Biochemist: We have an antibody Fv and its target, small ribosomal subunit protein bS20 from the PVC group.

Target sequence: MPNIKSAKKRLLTSEKSRQGNKSVKSRITTTRRKFISAVAGDDKTAADAAFGTFCSALDKGVKRGAIKKNNANRRKSRAAARLSSGFAA

Starting design: VH: EVQLLESGPELVRLGASVKVSCKASGYNFDYATIYWVKQSHGKSLEWIGYIFTVKNFTSYNQKFKGKATLTVDKSSSTAFMHLNSLTSEDSAVYYCARYMGPIRTDDEYLYWGQGTSVTVSS VL: DIVMTQAAPSVPVTPGESVSISCRSSKSLLDDDGDSLLYWFLQRPGQSPQLLIYRASNRASGVPDRFSGSGSGTAFTLRISKVEAEDVGVYYCMQDFELPYTFGGGTKLDVK

Folding the sequences together gives this model.
Amino acid sequence: MPNIKSAKKRLLTSEKSRQGNKSVKSRITTTRRKFISAVAGDDKTAADAAFGTFCSALDKGVKRGAIKKNNANRRKSRAAARLSSGFAA
Amino acid sequence: EVQLLESGPELVRLGASVKVSCKASGYNFDYATIYWVKQSHGKSLEWIGYIFTVKNFTSYNQKFKGKATLTVDKSSSTAFMHLNSLTSEDSAVYYCARYMGPIRTDDEYLYWGQGTSVTVSS
Amino acid sequence: DIVMTQAAPSVPVTPGESVSISCRSSKSLLDDDGDSLLYWFLQRPGQSPQLLIYRASNRASGVPDRFSGSGSGTAFTLRISKVEAEDVGVYYCMQDFELPYTFGGGTKLDVK
């Protein structure tokens, strides 16, 4: 049985990691929703900014280990396609 | 309508390079997502990579890193794929395609060029 | 890389009959949004590929109602009812769940 001090350290470390990943995943979700909304509008500058913010959130997710790089790259590809479709012609 | 016109057939020597062009019309090239696909004779399709012009980022299939380079010229609405150090395994038809994803509806679209045949001879 | 398998390299069919074409992926294609990121293409002889079905079950614009897609996760089916002579060609499945995007080996539809 690990001593009480060792078990407490493991619990605190696990909770910190879980809360950090939850915050990063929530930011990814929030920035995605803002990006989709911006693309549905008519303001290209706002859509470009929202795309950049979403991509940054994905990059931070990869750095924190909350999502895998291939997943982030796929999400960027689909977001780029939305931006292209929203302001084509 | 959206149209993609690729450059004509290429007959090239072993070790040479080739540049395939893909000219887009009927849409805003400042916001372009262009996919490139290889099809060797009698074989399936292979995704090479894509280029997205807004953030100047590309993504390549690892198999084609060092072989293919994707670029765009926004002033002519043309995407390019450069293949270097050609071998007989590079003989294929190469397609460009433009992807348009969902916005207000759930619809997705994919528009293809007519293909460029590249034949590598000794 | 995700391997896409079309077990049948060709399928003979008589015009007016129905046919099903199968595709399996080595990994689940189910996205966080509940979509299976599986796409079907037709390549008619001498032509470029054409999108038929996106996200497993959605018919692309201009594609006749006789084409339908089904399946989820790792197993997918393209069904063609009342096959017509112009349906001849090779049918490919593709995944865009993760990079690199990958295609199945194709299934040739031999319309007699």
């Amino acid at each position: 049985m690990p001593n009480i001090k060792s078990a407490k350290k493991r619990l605190l470390t696990s909770e910190k990691s879980r809360q950090g990943n939850k915050s990063v995943k929530s930011r990814i979700t929030t920035t995605r929703r803002k990006f989709i909304s911006a693309v549905a509008g008519d303001d290209k500058t706002a859509a470009d900014a929202a795309f950049g913010t979403f991509c940054s959130a994905l990059d931070k997710g990869v750095k924190r280990g909350a999502i895998k790089k291939n997943n982030a790259n796929r999400r960027k590809s689909r977001a780029a396609a939305r931006l292209s479709s929203g302001f084509a012609a | 309508e959206v149209q993609l016109l690729e450059s004509g057939p290429e007959l090239v020597r072993l070790g040479a390079s080739v540049k395939v062009s893909c000219k887009a019309s009927g849409y805003n090239f400042d916001y372009a997502t262009i996919y490139w696909v290889k099809q060797s004779h009698g074989k399936s399709l292979e995704w090479i990579g894509y280029i997205f012009t807004v953030k100047n980022f590309t993504s390549y299939n690892q198999k084609f890193k060092g072989k293919a380079t994707l670029t765009v010229d926004k002033s002519s609405s043309t995407a390019f794929m450069h293949l270097n150090s050609l071998t007989s395994e590079d003989s294929a038809v190469y397609y460009c395609a433009r992807y348009m994803g969902p916005i207000r509806t759930d619809d997705e679209y994919l528009y293809w060029g007519q293909g460029t045949s590249v034949t590598v001879s000794s | 890389d995700i391997v896409m398998t079309q077990a049948a390299p060709s399928v003979p069919v008589t015009p007016g009959e129905s046919v099903s074409i199968s595709c399996r992926s080595s990994k689940s294609l189910l996205d966080d949004d509940g979509d299976s990121l599986l796409y079907w293409f037709l390549q008619r002889p001498g032509q470029s590929p054409q999108l038929l079905i996106y996200r497993a079950s959605n018919r692309a614009s201009g594609v006749p109602d006789r084409f339908s897609g089904s399946g989820s996760g790792t197993a997918f089916t393209l069904r063609i009812s009342k096959v017509e002579a112009e349906d001849v060609g090779v049918y490919y499945c593709m995944q865009d769940f993760e990079l690199p995007y990958t295609f199945g080996g194709g299934t040739k539809l031999d319309v007699k």

How does the antibody sit?

Structural biologist: Every structure and binding outcome here comes from computation, with nothing measured. Antibody residues carry HC or LC for heavy or light chain, numbered sequentially along each; unprefixed residues are the target's. The HC loops cover the target's last helix and tail, including Ala80, Ala81 and Leu83. LC aspartates pair with Arg32, Arg74, Arg75 and Arg78.

Biochemist: The first trial is HC Y27F with LC D33E. What happens?

Structural biologist: HC Tyr27 rests against Ala88, and LC Asp33 pairs with Arg32. The substitutions are predicted to weaken binding. No reliable arrangement of the complex emerges, so contacts cannot explain why.

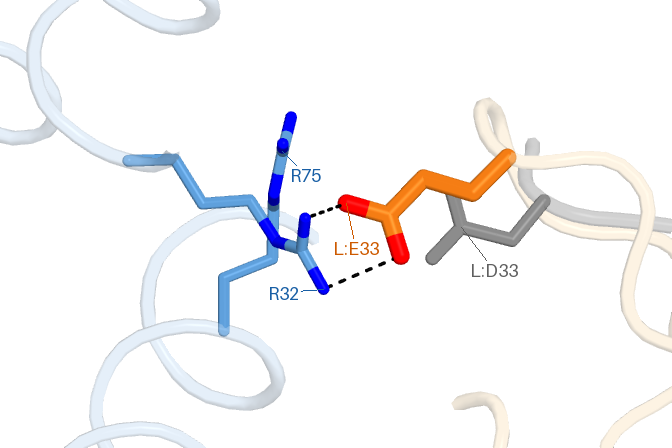
LC D33E near Arg32 and Arg75, with the old side chain gray, the new one orange and target residues blue. Only one of the repeated predictions is pictured each time, with dashes for its possible hydrogen bonds; the text counts only contacts that most of the models share.

Biochemist: What about HC M100G/G101V with LC L37E?

Structural biologist: HC Met100 grazes Ser85, HC Gly101 hydrogen-bonds to it through the backbone, and LC Leu37 lies against Arg74. Predicted binding is much stronger, making this the baseline. HC Val101 keeps the bond and packs against Arg78, Ala81 and Arg82, while LC Glu37 forms salt bridges with Arg74 and Arg78. HC Gly100 only brushes Ala81. Added packing and complementary charge probably both help, though their shares are unknown.

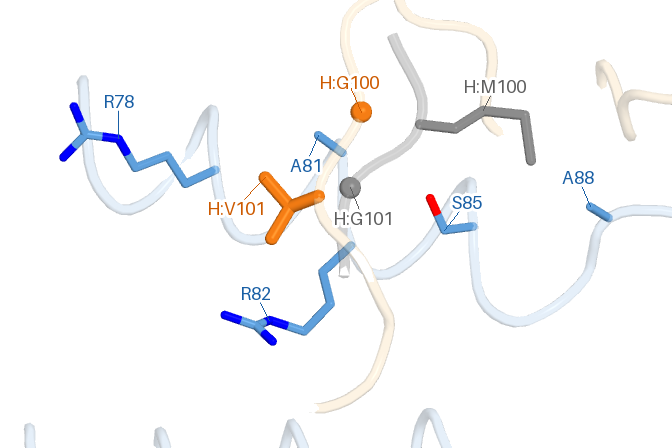
HC M100G/G101V with Arg78, Ala81, Arg82 and Ser85.

Biochemist: And HC A32L/D106N with LC F97L?

Structural biologist: HC Ala32 skims Ser84, HC Asp106 pairs with Arg32 and Arg82, and the LC Phe97 backbone bonds to Arg74. This variant is predicted to bind more weakly. HC Leu32 finds no steady partner, LC Leu97 keeps the bond, and HC Asn106 trades salt bridges for hydrogen bonds. Losing a negative charge between arginines is a plausible cause.

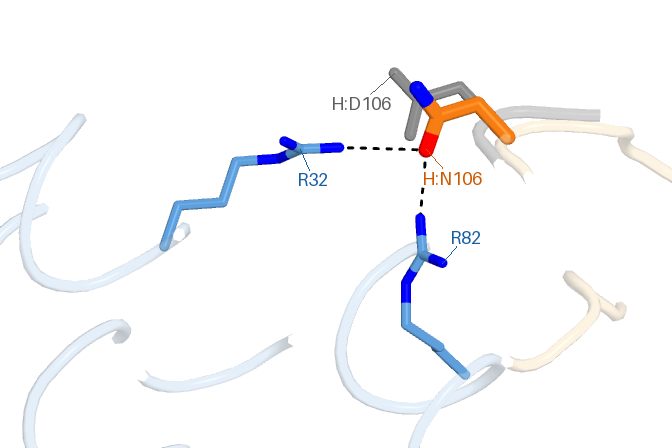
HC D106N with Arg32 and Arg82.

Biochemist: How does HC T33V/Y109F fare?

Structural biologist: HC Thr33 lightly touches Ala80 and Ala81, and HC Tyr109 hydrogen-bonds to Ser85. The pair is predicted to strengthen binding and joins the baseline. HC Val33 settles against both alanines, while HC Phe109 loses the bond. Replacing threonine's hydroxyl with a methyl probably suits this nonpolar patch, although neither substitution is tested alone.

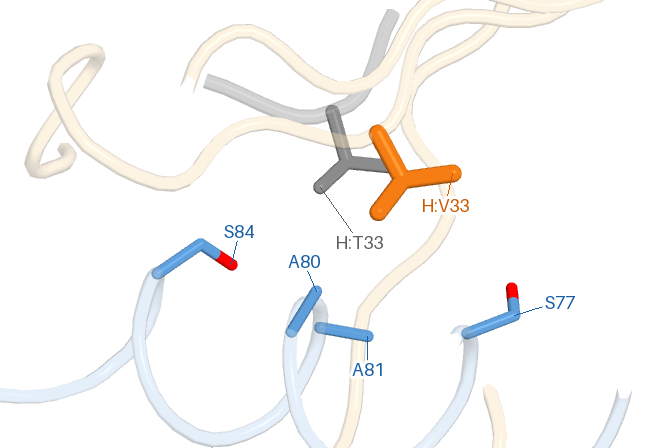
HC T33V beside Ala80 and Ala81.

Biochemist: What comes of HC Y27F/L110F with LC F97L?

Structural biologist: HC Tyr27 now just reaches Ser84, HC Leu110 has no stable target contact, and LC Phe97 has its backbone bond to Arg74. Predicted binding is stronger, so all three carry forward. Their contacts stay the same, and neighbouring HC Asn28 gains packing against Ser84. That leaves the improvement largely unexplained.

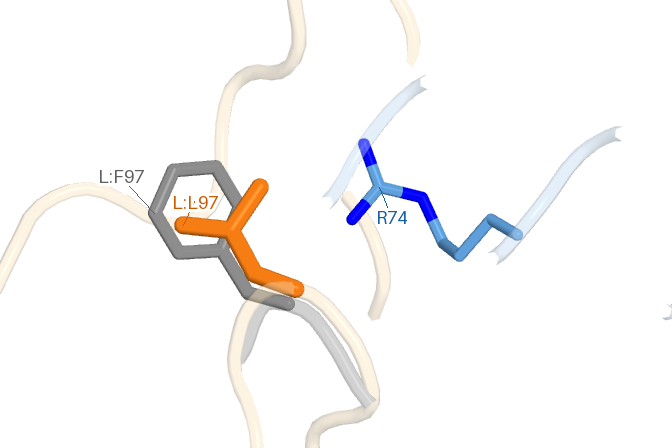
LC F97L beside Arg74.

Biochemist: What does HC Y31M/Y99K do?

Structural biologist: HC Tyr31 lies against Lys44, Asp48, Leu83 and Ser84, hydrogen-bonding to Asp48. HC Tyr99 covers Arg78 and Ala81. The design is predicted to bind far more weakly. HC Met31 retains only Leu83, and HC Lys99 brings positive charge near Arg78. Lost aromatic packing and repulsion could each contribute.

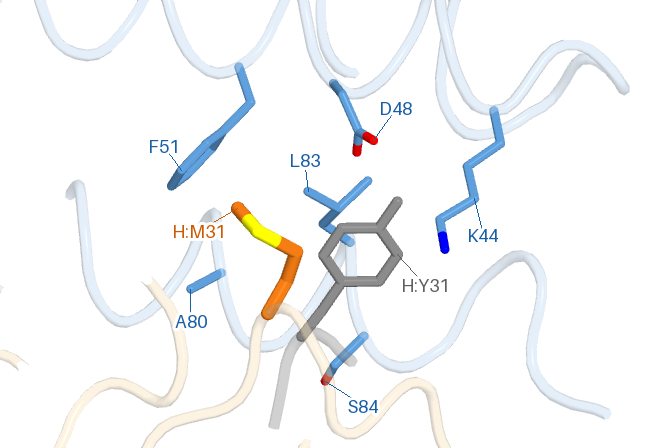
HC Y31M among Lys44, Asp48, Leu83 and Ser84.

Biochemist: And HC F27L with LC D32Q?

Structural biologist: HC Phe27 grazes Ser84, and LC Asp32 skims Ile67, Lys68 and Asn71. Predicted binding is about the same, so the baseline stays. HC Leu27 remains peripheral. LC Gln32 bonds to the backbone of Ala66 and Lys68 and packs against Ile67 and Asn71. Those gains may merely offset the cost of ordering a flexible side chain.

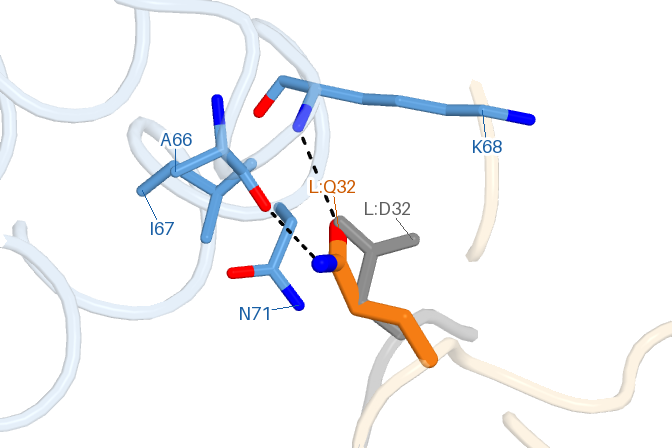
LC D32Q with Ala66, Ile67, Lys68 and Asn71.

Biochemist: How about HC R104H with LC D32T?

Structural biologist: HC Arg104 brushes Ala40 and Arg82, and LC Asp32 has those same light contacts. There is essentially no change in predicted binding, and neither is kept. HC His104 and LC Thr32 hardly engage the target, suggesting tolerant positions, though LC Asp33 loses its salt bridge to Arg75.

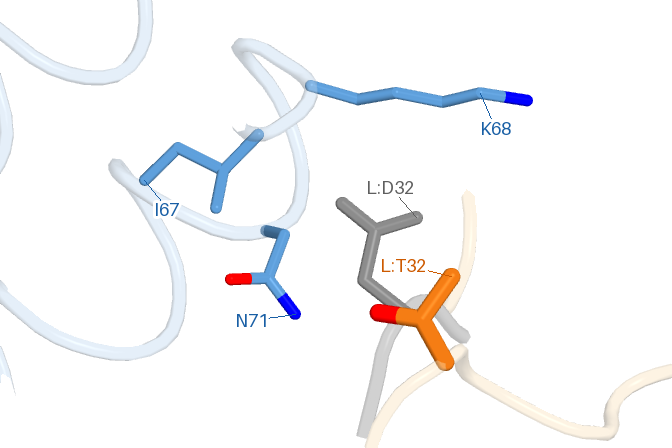
LC D32T near Ile67, Lys68 and Asn71.

Biochemist: What happens with HC F27Y/P102G/I103V?

Structural biologist: HC Phe27 skims Ser84. HC Pro102 and HC Ile103 make backbone bonds to Arg82, and the isoleucine contacts Val39, Ala40, Ser85 and Gly86. Together the substitutions are predicted to weaken binding. Those bonds survive and HC Tyr27 stays marginal, but HC Val103 and HC Asn28 lose contact with Gly86. The shorter side chain may fit less well, and glycine may loosen the loop.

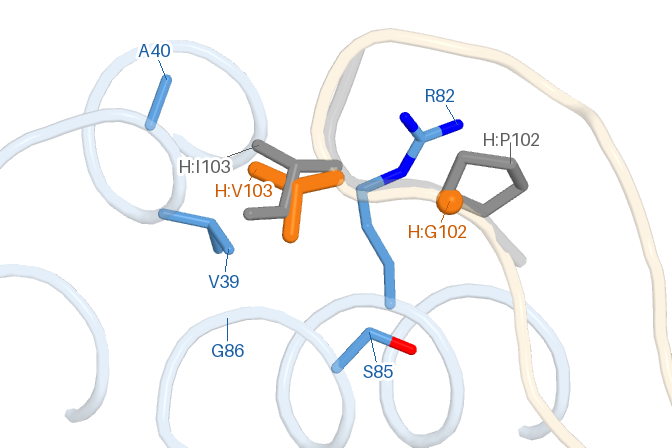
HC P102G/I103V with Val39, Ala40, Arg82, Ser85 and Gly86.

Biochemist: And HC P102S with LC D33Q?

Structural biologist: HC Pro102 bonds to Arg82 through its backbone, and LC Asp33 now pairs with Arg75. Predicted binding is weaker. Both replacements scarcely reach those partners, and HC Val101 and HC Ile103 lose some packing, despite new contacts elsewhere. Proline may hold the loop in shape, and the lost charge may also matter.

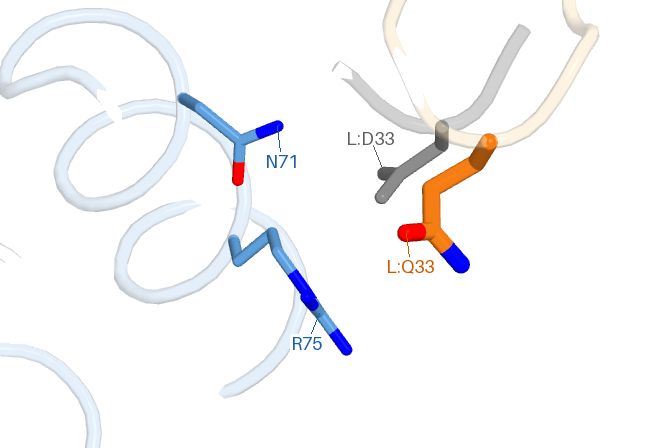
LC D33Q near Asn71 and Arg75.

Biochemist: Where does HC R98Q/T105I lead?

Structural biologist: HC Arg98 hydrogen-bonds to Ser84 and Ser85, and the HC Thr105 backbone bonds to Arg82. The variant is predicted to bind more weakly. HC Ile105 preserves its bond, whereas HC Gln98 only grazes Ser84. Glutamine is probably too short to reproduce the arginine's network.

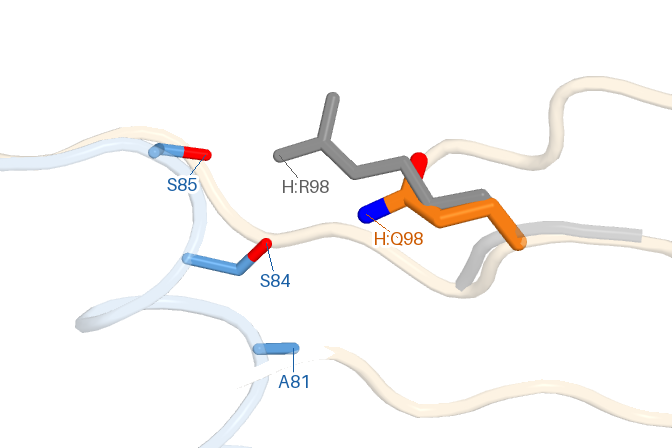
HC R98Q with Ala81, Ser84 and Ser85.

Biochemist: What about HC K55V with LC L97I?

Structural biologist: HC Lys55 has no steady partner in the baseline, and LC Leu97 bonds to Arg74. Predicted binding is roughly unchanged, and the baseline stands. HC Val55 is likewise unengaged, and LC Ile97 keeps the bond. Because that bond uses the backbone, a similar side chain can probably serve equally well.

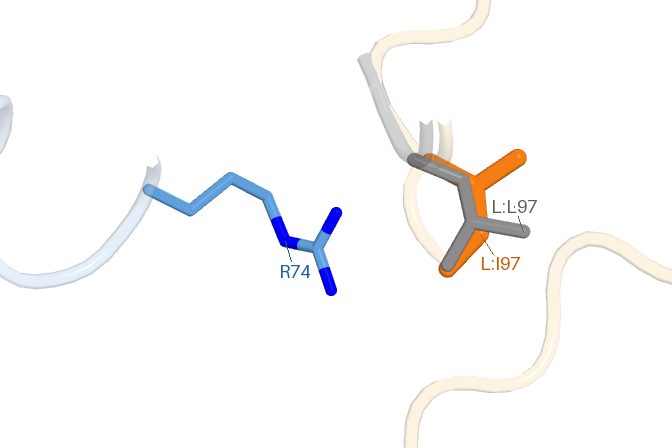
LC L97I beside Arg74.

Biochemist: And HC N28Q/Y31R with LC L97N?

Structural biologist: HC Asn28 bonds to the backbone at Ser84, Gly86 and Phe87. HC Tyr31 sits among Lys44, Asp48, Leu83 and Ser84, and LC Leu97 bonds to Arg74. This set is predicted to weaken binding. HC Gln28 reaches Lys44 but loses its bonds to Ser84 and Gly86, while LC Asn97 adds one to Arg74. HC Arg31 pairs with Asp48 yet lies close to Lys44, which loses its salt bridge to HC Asp30. Repulsion and lost bonds may outweigh the gains.

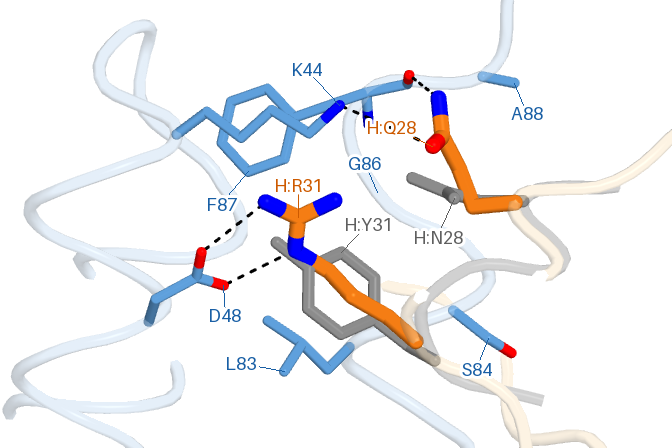
HC N28Q/Y31R with Lys44, Asp48, Ser84 and Phe87.

Biochemist: How does HC Y99I/P102E/T105D fare?

Structural biologist: HC Tyr99 rests on Arg78 and Ala81, while HC Pro102 and HC Thr105 make backbone bonds to Arg82. Predicted binding is much weaker. Those bonds persist, but neither new acid forms a salt bridge, and HC Ile99 only brushes Ser77 and Ala81. Losing the ring, and perhaps proline's rigidity, is the likely cost.

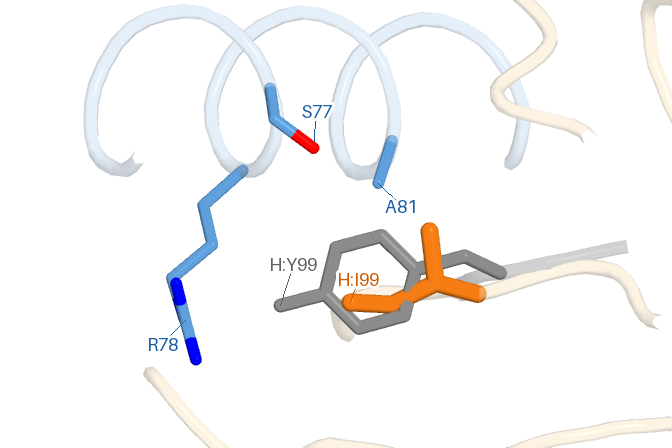
HC Y99I near Ser77, Arg78 and Ala81.

Biochemist: What about HC V101G with LC E37L/L97F?

Structural biologist: HC Val101 packs against Arg78, Ala81 and Arg82, LC Glu37 pairs with Arg74 and Arg78, and LC Leu97 bonds to Arg74. Restoring the starting residues is predicted to weaken binding greatly. The complex is too uncertain to read contacts from, but the result fits the idea that the valine's packing and the glutamate's charge matter.

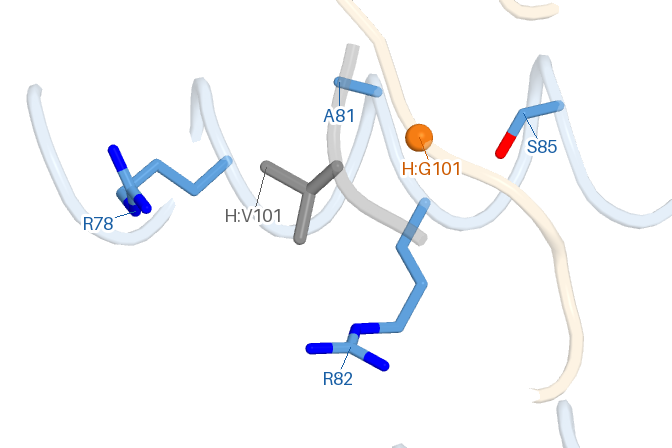
HC V101G with Arg78, Ala81, Arg82 and Ser85.

Biochemist: And HC F27T/V101F with LC D32Y?

Structural biologist: HC Val101 sits against that same stretch of helix, while HC Phe27 grazes Ser84 and LC Asp32 skims Ile67, Lys68 and Asn71. This design is predicted to bind much more weakly. It has no dependable placement on the target. Phenylalanine may be too bulky for the valine's space, but the other substitutions could contribute.

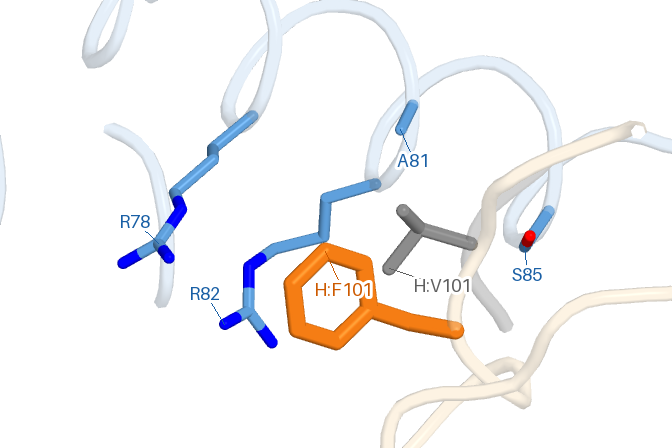
HC V101F with Arg78, Ala81, Arg82 and Ser85.

Biochemist: What does HC A32G/Y99G do?

Structural biologist: HC Ala32 lightly touches Ser84, and HC Tyr99 covers Arg78 and Ala81. Predicted binding is far weaker. Both glycines make only glancing contact, and HC Val33 loses its packing against Ala80 and Ala81. Every trial replacing HC Tyr99 does much worse, which suggests the ring matters, although it never changes alone.

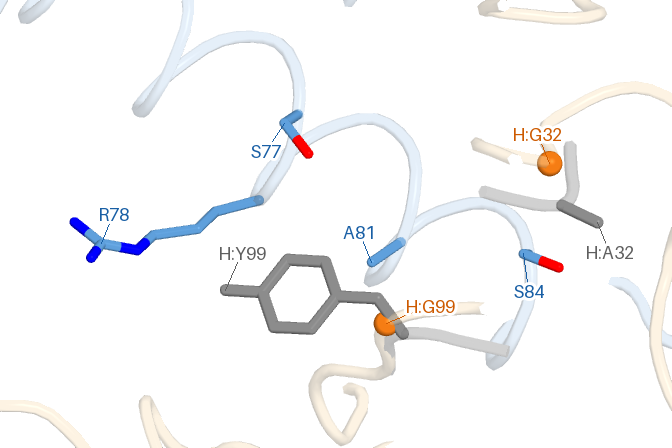
HC A32G/Y99G with Ser77, Arg78, Ala81 and Ser84.

Biochemist: Which design comes out best overall?

Structural biologist: The baseline carrying HC Y27F/T33V/M100G/G101V/Y109F/L110F and LC L37E/F97L. It is predicted to bind far more tightly than the starting design, with a confidently modelled interface.

Final design: VH: EVQLLESGPELVRLGASVKVSCKASGFNFDYAVIYWVKQSHGKSLEWIGYIFTVKNFTSYNQKFKGKATLTVDKSSSTAFMHLNSLTSEDSAVYYCARYGVPIRTDDEFFYWGQGTSVTVSS VL: DIVMTQAAPSVPVTPGESVSISCRSSKSLLDDDGDSELYWFLQRPGQSPQLLIYRASNRASGVPDRFSGSGSGTAFTLRISKVEAEDVGVYYCMQDLELPYTFGGGTKLDVK

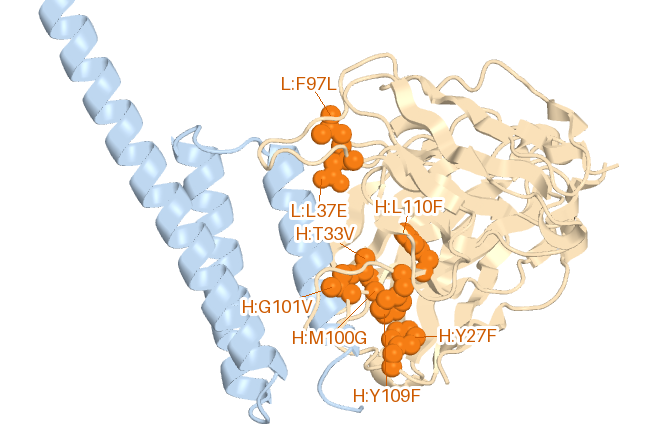
The final complex, with the target pale blue, the binder pale orange and side chains that differ from the start as orange spheres.

Biochemist: So what does this target want from a binder?

Structural biologist: Since substitutions come in groups, individual roles are inferred. The predictions favor close packing around Ala80, Ala81 and Arg78, from compact nonpolar HC Val33 and HC Val101 and aromatic HC Tyr99. They favor acids placed to reach the target's arginines: LC Glu37 for Arg74 and Arg78, HC Asp106 for Arg32 and Arg82, and possibly LC Asp33 for Arg75. HC Tyr31 supplies a ring and hydroxyl near Asp48, HC Asn28 and HC Arg98 hydrogen-bond around the helix end, and HC Pro102 and HC Ile103 provide loop shape and nonpolar bulk.

HC positions 27, 55 and 104 and LC positions 32 and 97 tolerate some variation. The predictions disfavor positive charge beside Arg78 or Lys44, replacing HC Tyr31 or HC Tyr99, and either glycine or a large ring at HC position 101.